The target is a ParB/Sulfiredoxin domain-containing protein from Bacteroidota.

Target sequence: MKLQKANSEIFEKRINYYKEKSLTELQSIIPKWAYDSNSDRILDTTLHPSAEEYFIFLVETKKLIQISELHEVNPDILFTGDKLNDGRVATILHRWDNNQFIDPPTVEIFDRDKSKLCFSDGRHRSKTNYLLGHKKMPIAIHRTQIKNISKLLELTPV

Starting nanobody, numbered sequentially along the chain: QVQLVESGGGLVQAGGSLRLSCAASESLSDSYAMGWFRQAPGPEREFVATIAGYRGITYYRNSVKGRFTISRDNAKNTVYLQMNNMKPEDTAVYYCAADSGGESTDVEFYQYWGQGTQVTVSS

In silico complex, binder last:
């Protein structure tokens, strides 16, 4: 109860702060991704770049968005008016604006249409990177899916 | 609204095991992340373990990796946390949480929360 209310208030403050910024101001926020040995962030997840089952690749952001099933996430609009979307987008911007690192999205073949990808994690991070105009981004792929995903998307090892 | 109900908390001796369960009130899509956060005496709730995506990708806090295992039973809309080799520092209220946005390790992004279940590890 109290935690949900506190999170809502934090989201609203962040939304109000970033919604008023121009696109030029938002584009000056530099994404910081937690996937290399030069990261200042200590990752506390199994998706750390050194995890044996997952590998990190740099991909073209536009192509990733174009071939991915995003479900309810709208890739054409950064702040949609929906508080969950807007809170997540604003929090991503807040973290990068404060030099905090964020994990790469995790991507897999979409089971219901194998010509598409989907995200197990990171749809809002990916659309934010896209709409801010950042041409490349890292993604994490399970070792068993690399061959199949490489048929759909150019993968550059990091 | 999704409601989450935790069970399985209690008192355990150091080195012992407990299994937590979290049942969701309705079927959740494969795009949801579900998992566990904990709050010890102190200001912040910390990430423990989550499971996300239709392949069931798991994320663990480093301090529990190898001791805790998260799993999912989609037929029962239930996520489990098996906690082995427990230590006094694992003592906390454990909260089940769910998130439709896929920010699986970050407490700030989780929208749905259970009421919490106390886990106490005696030394």
């Amino acid at each position: 109860m109290k935690l949900q209310k506190a999170n809502s208030e934090i989201f609203e403050k962040r939304i109000n702060y970033y919604k008023e910024k121009s696109l030029t101001e938002l584009q000056s926020i530099i994404p910081k991704w937690a996937y290399d040995s030069n990261s200042d962030r200590i990752l506390d997840t199994t998706l750390h770049p050194s995890a044996e089952e997952y590998f990190i690749f740099l991909v073209e952001t536009k192509k990733l968005i174009q071939i991915s099933e995003l479900h309810e996430v709208n890739p054409d609009i950064l702040f949609t008016g929906d508080k969950l979307n807007d809170g997540r987008v604003a929090t991503i911007l807040h973290r990068w604006d404060n030099n905090q690192f964020i994990d790469p999205p995790t991507v897999e073949i979409f089971d219901r249409d194998k010509s598409k990808l989907c995200f197990s994690d990171g749809r809002h991070r990916s659309k934010t990177n896209y709409l801010l105009g950042h041409k490349k981004m890292p993604i994490a792929i399970h070792r068993t899916q690399i061959k199949n995903i490489s048929k759909l998307l150019e993968l550059t090892p990091v | 609204q999704v409601q989450l109900v935790e069970s399985g908390g209690g008192l355990v001796q150091a080195g012992g095991s407990l299994r937590l369960s979290c049942a969701a009130s309705e079927s959740l899509s494969d795009s949801y992340a579900m998992g566990w956060f904990r709050q010890a005496p102190g200001p912040e709730r910390e990430f423990v373990a989550t499971i996300a995506g239709y392949r069931g990708i798991t994320y663990y806090r480093n301090s529990v990796k190898g001791r805790f295992t998260i799993s999912r039973d989609n037929a029962k809309n239930t996520v489990y946390l098996q906690m082995n080799n427990m230590k006094p520092e694992d003592t906390a209220v454990y909260y089940c949480a769910a998130d439709s946005g896929g920010e699986s390790t970050d407490v700030e992004f989780y929208q749905y929360w259970g009421q919490g279940t106390q886990v106490t590890v005696s030394s």

Every structure and binding outcome described here was computed, not measured.

## Trial 1: S104A

S104A, in the binder's CDR3, was predicted to improve binding and was carried forward. The starting nanobody could not be placed reliably on the target, whereas A104 rested against target D121 and hydrogen-bonded to it through the backbone. A small nonpolar side chain may suit this close approach, though there were no dependable earlier contacts for comparison.

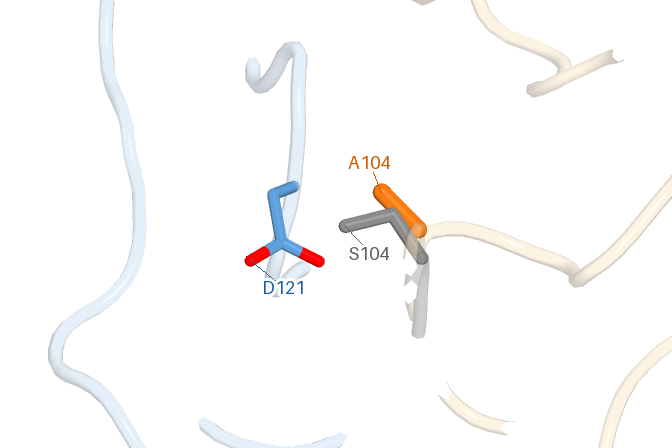
S104A beside target D121, with the old side chain in gray, the new one in orange and target residues in blue. These views use one predicted model apiece and draw its polar contacts as dashes; the text counts only contacts that most of the models share.

## Trial 2: D106I and F109G

Together, the CDR3 edits D106I and F109G were expected to enhance affinity, and both were kept. D106 had formed a salt bridge with target R95, while I106 nestled among target F11, R88, T91 and I92, a helical surface with nonpolar atoms to bury. G109 gave up most of the phenylalanine's contact with that surface. The binder shifted, and its E103 reached target R88, G122 and R123. Isoleucine may have filled the space better, but neither edit was tested alone.

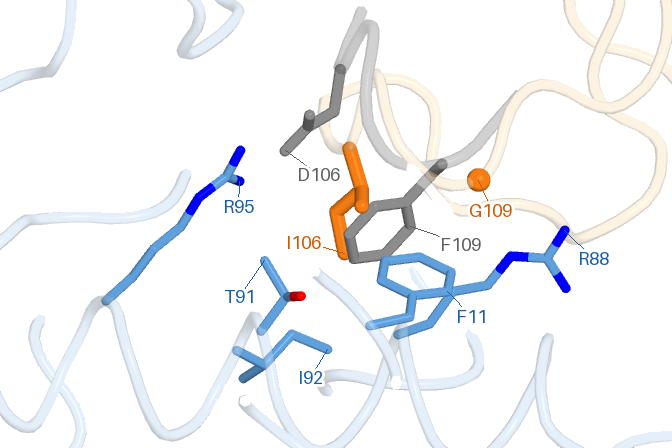
D106I and F109G with target F11, R88, T91, I92 and R95.

## Trial 3: I106L and E108M

With I106L and E108M in CDR3, the nanobody underperformed the best design so far in silico. Of the isoleucine's partners, leucine retained only target I92. Methionine lay against target N7, I10 and F11 as glutamate had, but could not form its salt bridge to target R14. Poorer shape matching, the missing charge or both could have been responsible.

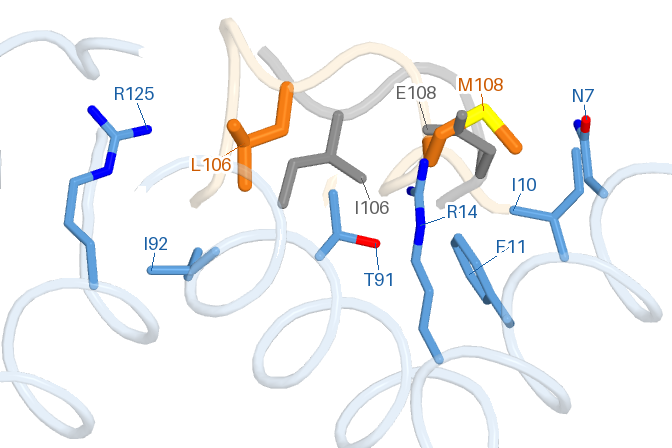
I106L and E108M with target N7, I10, F11, R14, T91 and I92.

## Trial 4: G101N and G102N

The CDR3 pair G101N and G102N was predicted to impair binding severely. The glycines had made backbone hydrogen bonds to target G122, R123 and H124. The asparagines added contacts, N101 with target E72 and R88 and N102 with the backbone of target F119 and S120, but the bond to H124 disappeared. Glycine permits close approaches and unusual backbone angles, which probably mattered more here than extra contacts.

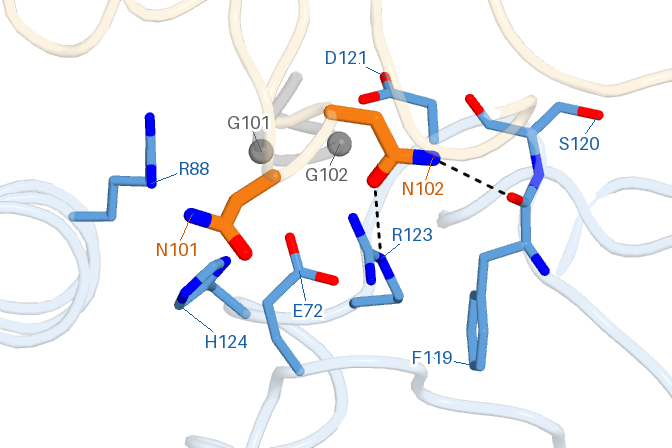
G101N and G102N with target E72, R88, F119, S120, R123 and H124.

## Trial 5: A52G and I106D

Combining A52G in CDR2 with I106D in CDR3 was expected to reduce affinity sharply, and no reliable binding mode remained. A52 had only grazed target S120, whereas I106 had covered the patch around target F11 and I92. Returning a charge to that patch was the likelier cause, although a more flexible CDR2 may have contributed.

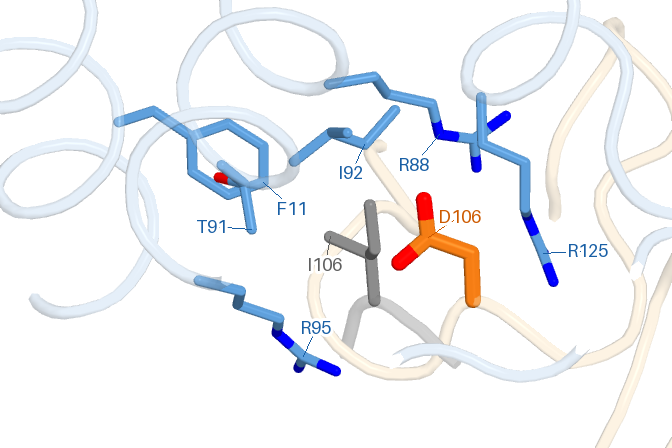
I106D with target F11, R88, T91, I92 and R95.

## Trial 6: A104Y and G109D

A104Y and G109D, both in CDR3, underperformed by a wide margin in silico. A104 had held its backbone against target D121, and G109 had skimmed target F11 and R88. A bulky ring or a new carboxylate could have crowded these sites, but the variant's placement was too uncertain to show which.

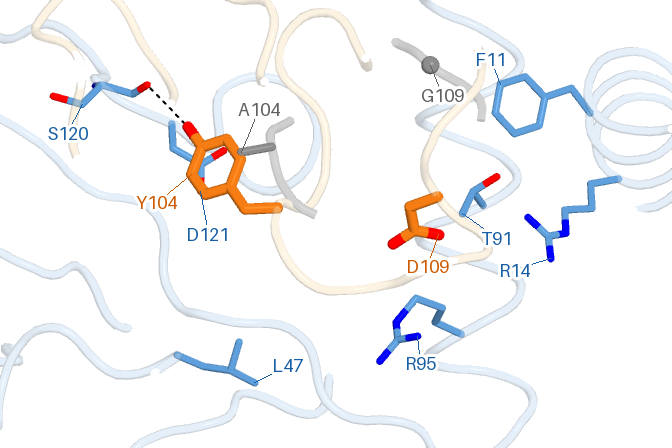
A104Y and G109D with target F11, R14, R95, S120 and D121.

## Trial 7: Y54T and V107I

Y54T in CDR2 and V107I in CDR3 outperformed the best design so far in silico and were adopted. The binder's tyrosine had hardly reached target E108 and D111, while the shorter threonine hydrogen-bonded to that glutamate. Residue 107 stayed in marginal contact with target N7. Elsewhere, binder W113 met target Q4 and binder D99 lost its salt bridge to target R88. The new hydrogen bond was a plausible benefit, but the edits' effects could not be separated.

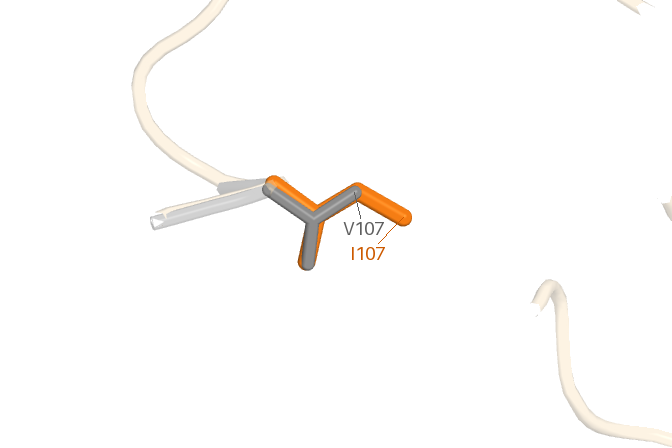
V107I, with no target residue near enough to be drawn.

## Trial 8: T105S and I106V

Making T105S and I106V in CDR3 was predicted to impair binding greatly. Serine kept the backbone bond to target R95, but its side-chain hydrogen bond moved from R95 to target R125. Valine still touched target F11 and T91 but no longer R88 or I92. Each edit removed just one carbon, suggesting that at least one of these positions needed a precise fit.

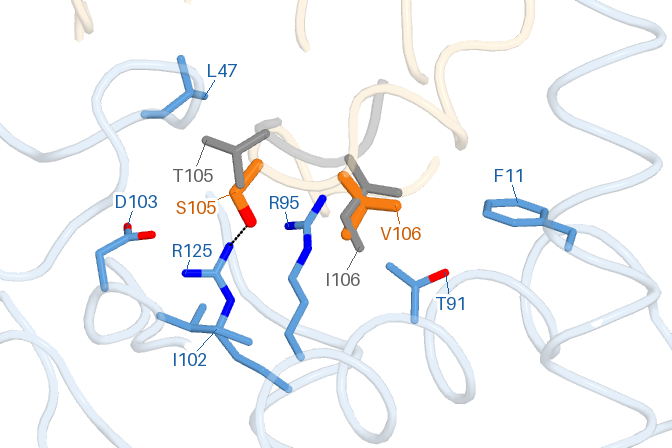
T105S and I106V with target F11, L47, T91, R95 and R125.

## Trial 9: G53I and A104S

G53I in CDR2, paired with A104S in CDR3, was expected to reduce affinity. G53 had brushed target S120, and isoleucine found no lasting partner. Serine preserved the backbone bond to target D121 and added one from its hydroxyl, while binder Y59 lost its own bond to that aspartate. The hydroxyls may have competed, in keeping with the earlier preference for alanine, but G53I could also have been costly.

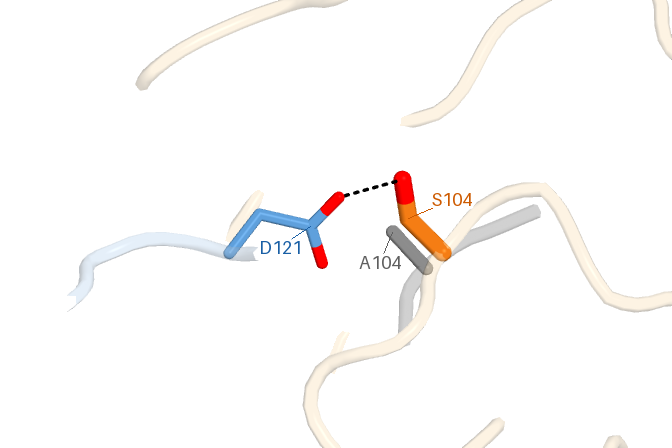
A104S beside target D121.

## Trial 10: A52T and I57Y

Two CDR2 edits, A52T and I57Y, were predicted to improve binding and joined the best design so far. Where alanine had scarcely met target S120, threonine hydrogen-bonded to its backbone and leaned on target D121. Tyrosine kept the isoleucine's contacts with target P49, Y54 and T106 and extended to A51. Binder T58 and Y60 also formed backbone bonds with target S50 and H48, respectively. The edits appeared to seat CDR2 more closely along this target loop, although binder I106 lost touch with target I92.

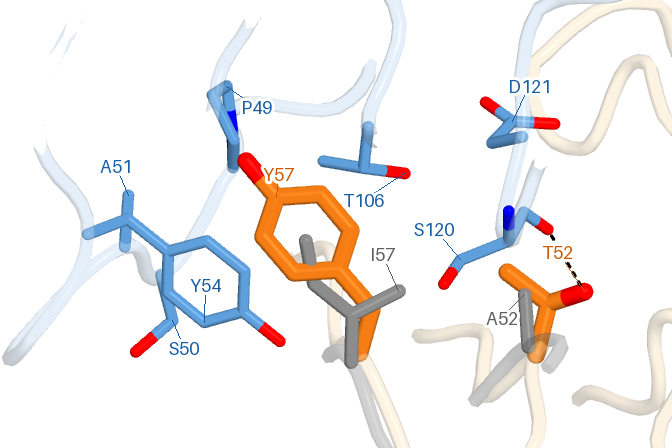
A52T and I57Y with target P49, S50, A51, Y54, T106, S120 and D121.

## Trial 11: Y57I and I107V

The reversions Y57I in CDR2 and I107V in CDR3 underperformed in silico. Isoleucine at 57 reached target Y54 and T106 but not P49 or A51, while residue 107 remained barely within reach of target N7. The contacts pointed to the loss of tyrosine's broad ring, though position 107 could have acted indirectly.

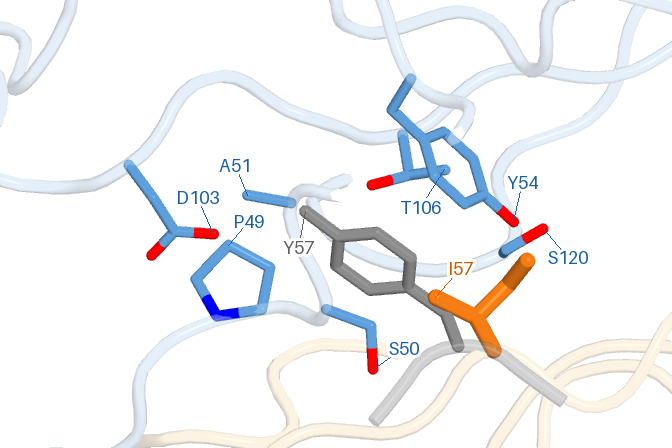
Y57I with target P49, A51, Y54 and T106.

## Trial 12: R55G and G101I

R55G in CDR2 with G101I in CDR3 was expected to reduce affinity markedly. R55 had lain against target E108 and hydrogen-bonded to target T144, and glycine did neither. I101 pressed against target R88 and H124 but lost the backbone bond to H124. Binder T52 also came away from target S120 and D121. Both loops were disturbed, so either edit could have been responsible.

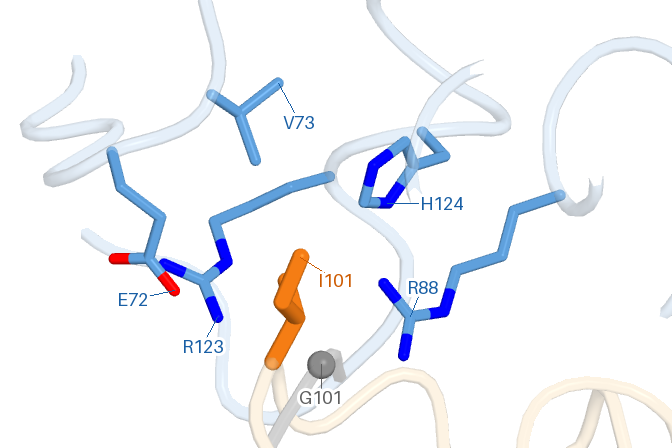
G101I with target E72, V73, R88, R123 and H124.

## Trial 13: G101I

On its own, G101I in CDR3 was predicted to impair binding severely, leaving no dependable placement on the target. This edit therefore did not need R55G to be damaging. Glycine had offered its backbone to target R123 and H124, and a branched side chain probably hindered that close approach.

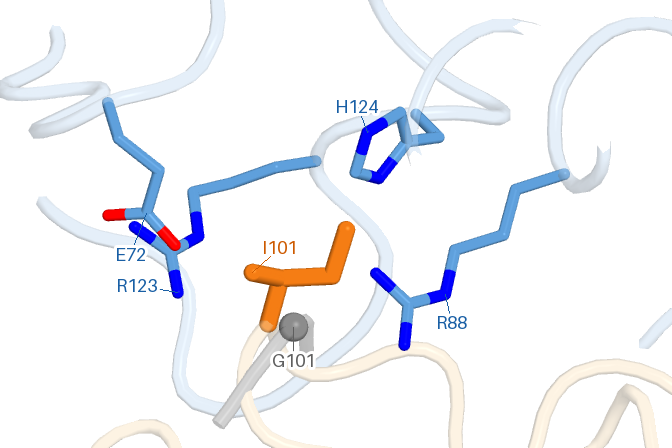
G101I with target E72, R88, R123 and H124.

## Trial 14: S31R and G101I

When S31R in CDR1 accompanied G101I in CDR3, the variant fell far short of the best design so far in silico. S31 had made no consistent target contact, and the altered complex was too uncertain to assign any to arginine. The added charge did not make up for replacing the glycine beside target R123 and H124.

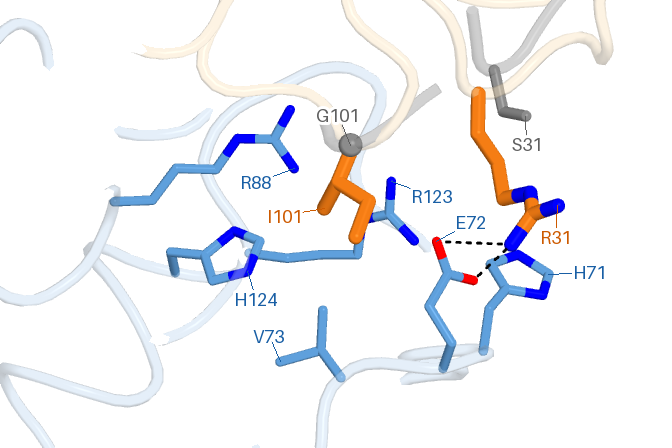
S31R and G101I with target H71, E72, R88, R123 and H124.

## Trial 15: S31R

S31R alone, in CDR1, was expected to reduce affinity. Unlike the unengaged serine, arginine touched target H71 and formed a salt bridge with target E72, but it also approached the positive target R123. Binder F47 and T50 lost contact with target L47, as did binder T52 with target D121. Repulsion and these losses may have outweighed the new ion pair.

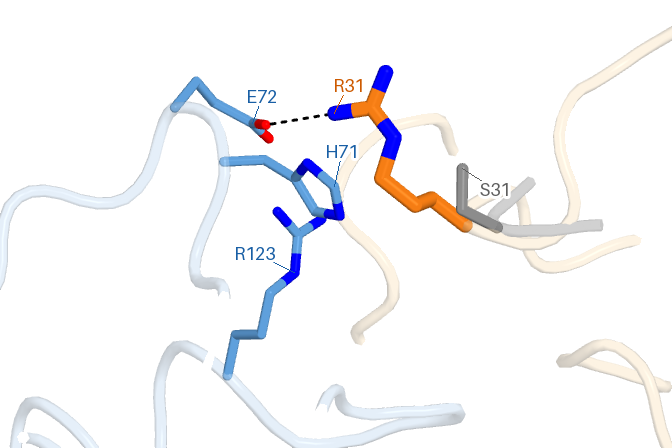
S31R with target H71, E72 and R123.

## Trial 16: T58R

The CDR2 edit T58R was predicted to impair binding. Arginine lay against target H48, but the backbone bond that threonine had made with target S50 was gone. The binder shifted, losing contacts from F47 and T50 to target L47 and from Y57 to target P49. Threonine favors an extended backbone and may have helped align this segment.

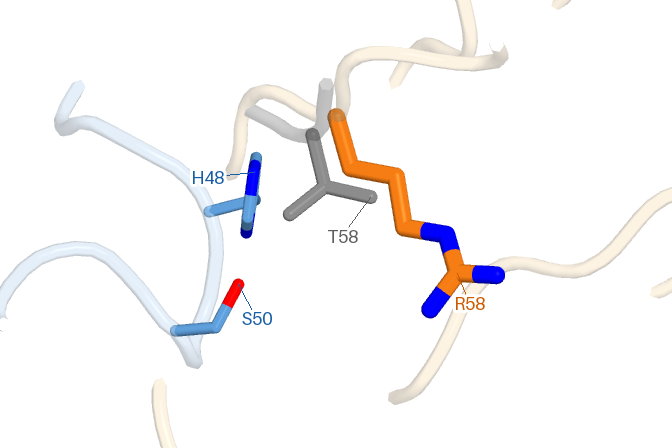
T58R with target H48 and S50.

## Trial 17: Y57F and T58S

Y57F and T58S, neighbors in CDR2, underperformed heavily in silico. Phenylalanine retained target Y54 and T106 but lost P49 and A51, and serine had no steady partner. The binder moved, and its F47, T50 and Y59 all left target L47. Removing just a hydroxyl and a methyl group apparently loosened this region, though their separate roles remained unresolved.

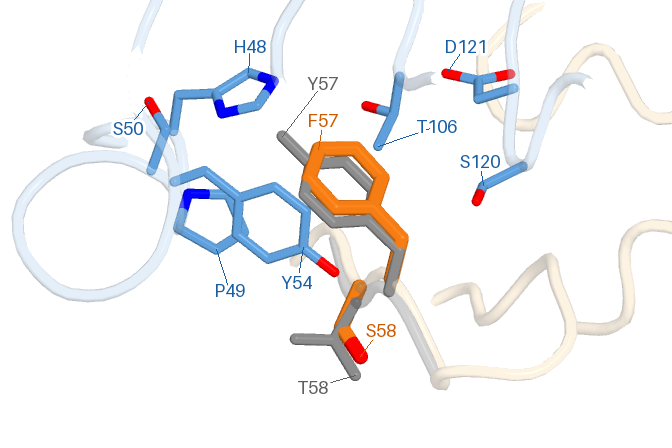
Y57F and T58S with target H48, P49, S50, Y54 and T106.

## The best design and the target's preferences

The best design overall came from trial 10 and carried A52T, Y54T, I57Y, S104A, D106I, V107I and F109G. It far outperformed the starting nanobody in silico, and its interface was modelled with confidence.

Final sequence: QVQLVESGGGLVQAGGSLRLSCAASESLSDSYAMGWFRQAPGPEREFVATITGTRGYTYYRNSVKGRFTISRDNAKNTVYLQMNNMKPEDTAVYYCAADSGGEATIIEGYQYWGQGTQVTVSS

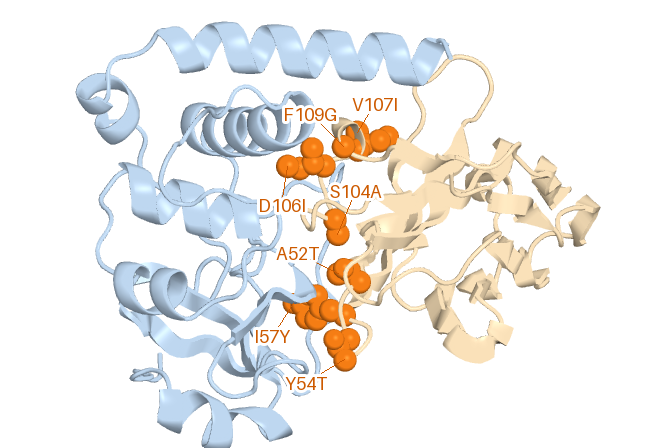
The final complex, with the target in pale blue, the binder in pale orange and side chains that differ from the start as orange spheres.

In CDR3, the predictions favored a compact stretch that offered its backbone to target D121 through R125: glycine at 101 and 102, and alanine at 104. Against the target's helices they favored isoleucine at 106, covering F11, R88 and T91, alongside glycine at 109 and threonine at 105, which bonded to target R95. Binder D99, E103 and E108 supplied acidic partners for target R88, R125 and R14, respectively, though none was tested alone.

In CDR2, the predictions favored threonine at 52 beside target S120, tyrosine at 57 over target P49 and A51, and threonine at 58 for backbone pairing with target S50. Binder Y59 and Y60 extended this contact along the target loop around H48, and R55 reached target E108 and T144.

The predictions argued against side chains at 101 and against arginine at 31 or 58. Variants that added bulk at 104, or put leucine, valine or aspartate at 106, also fared worse, though each carried a second edit. New contacts seldom compensated for disturbing the backbone hydrogen bonds and close fit already in place.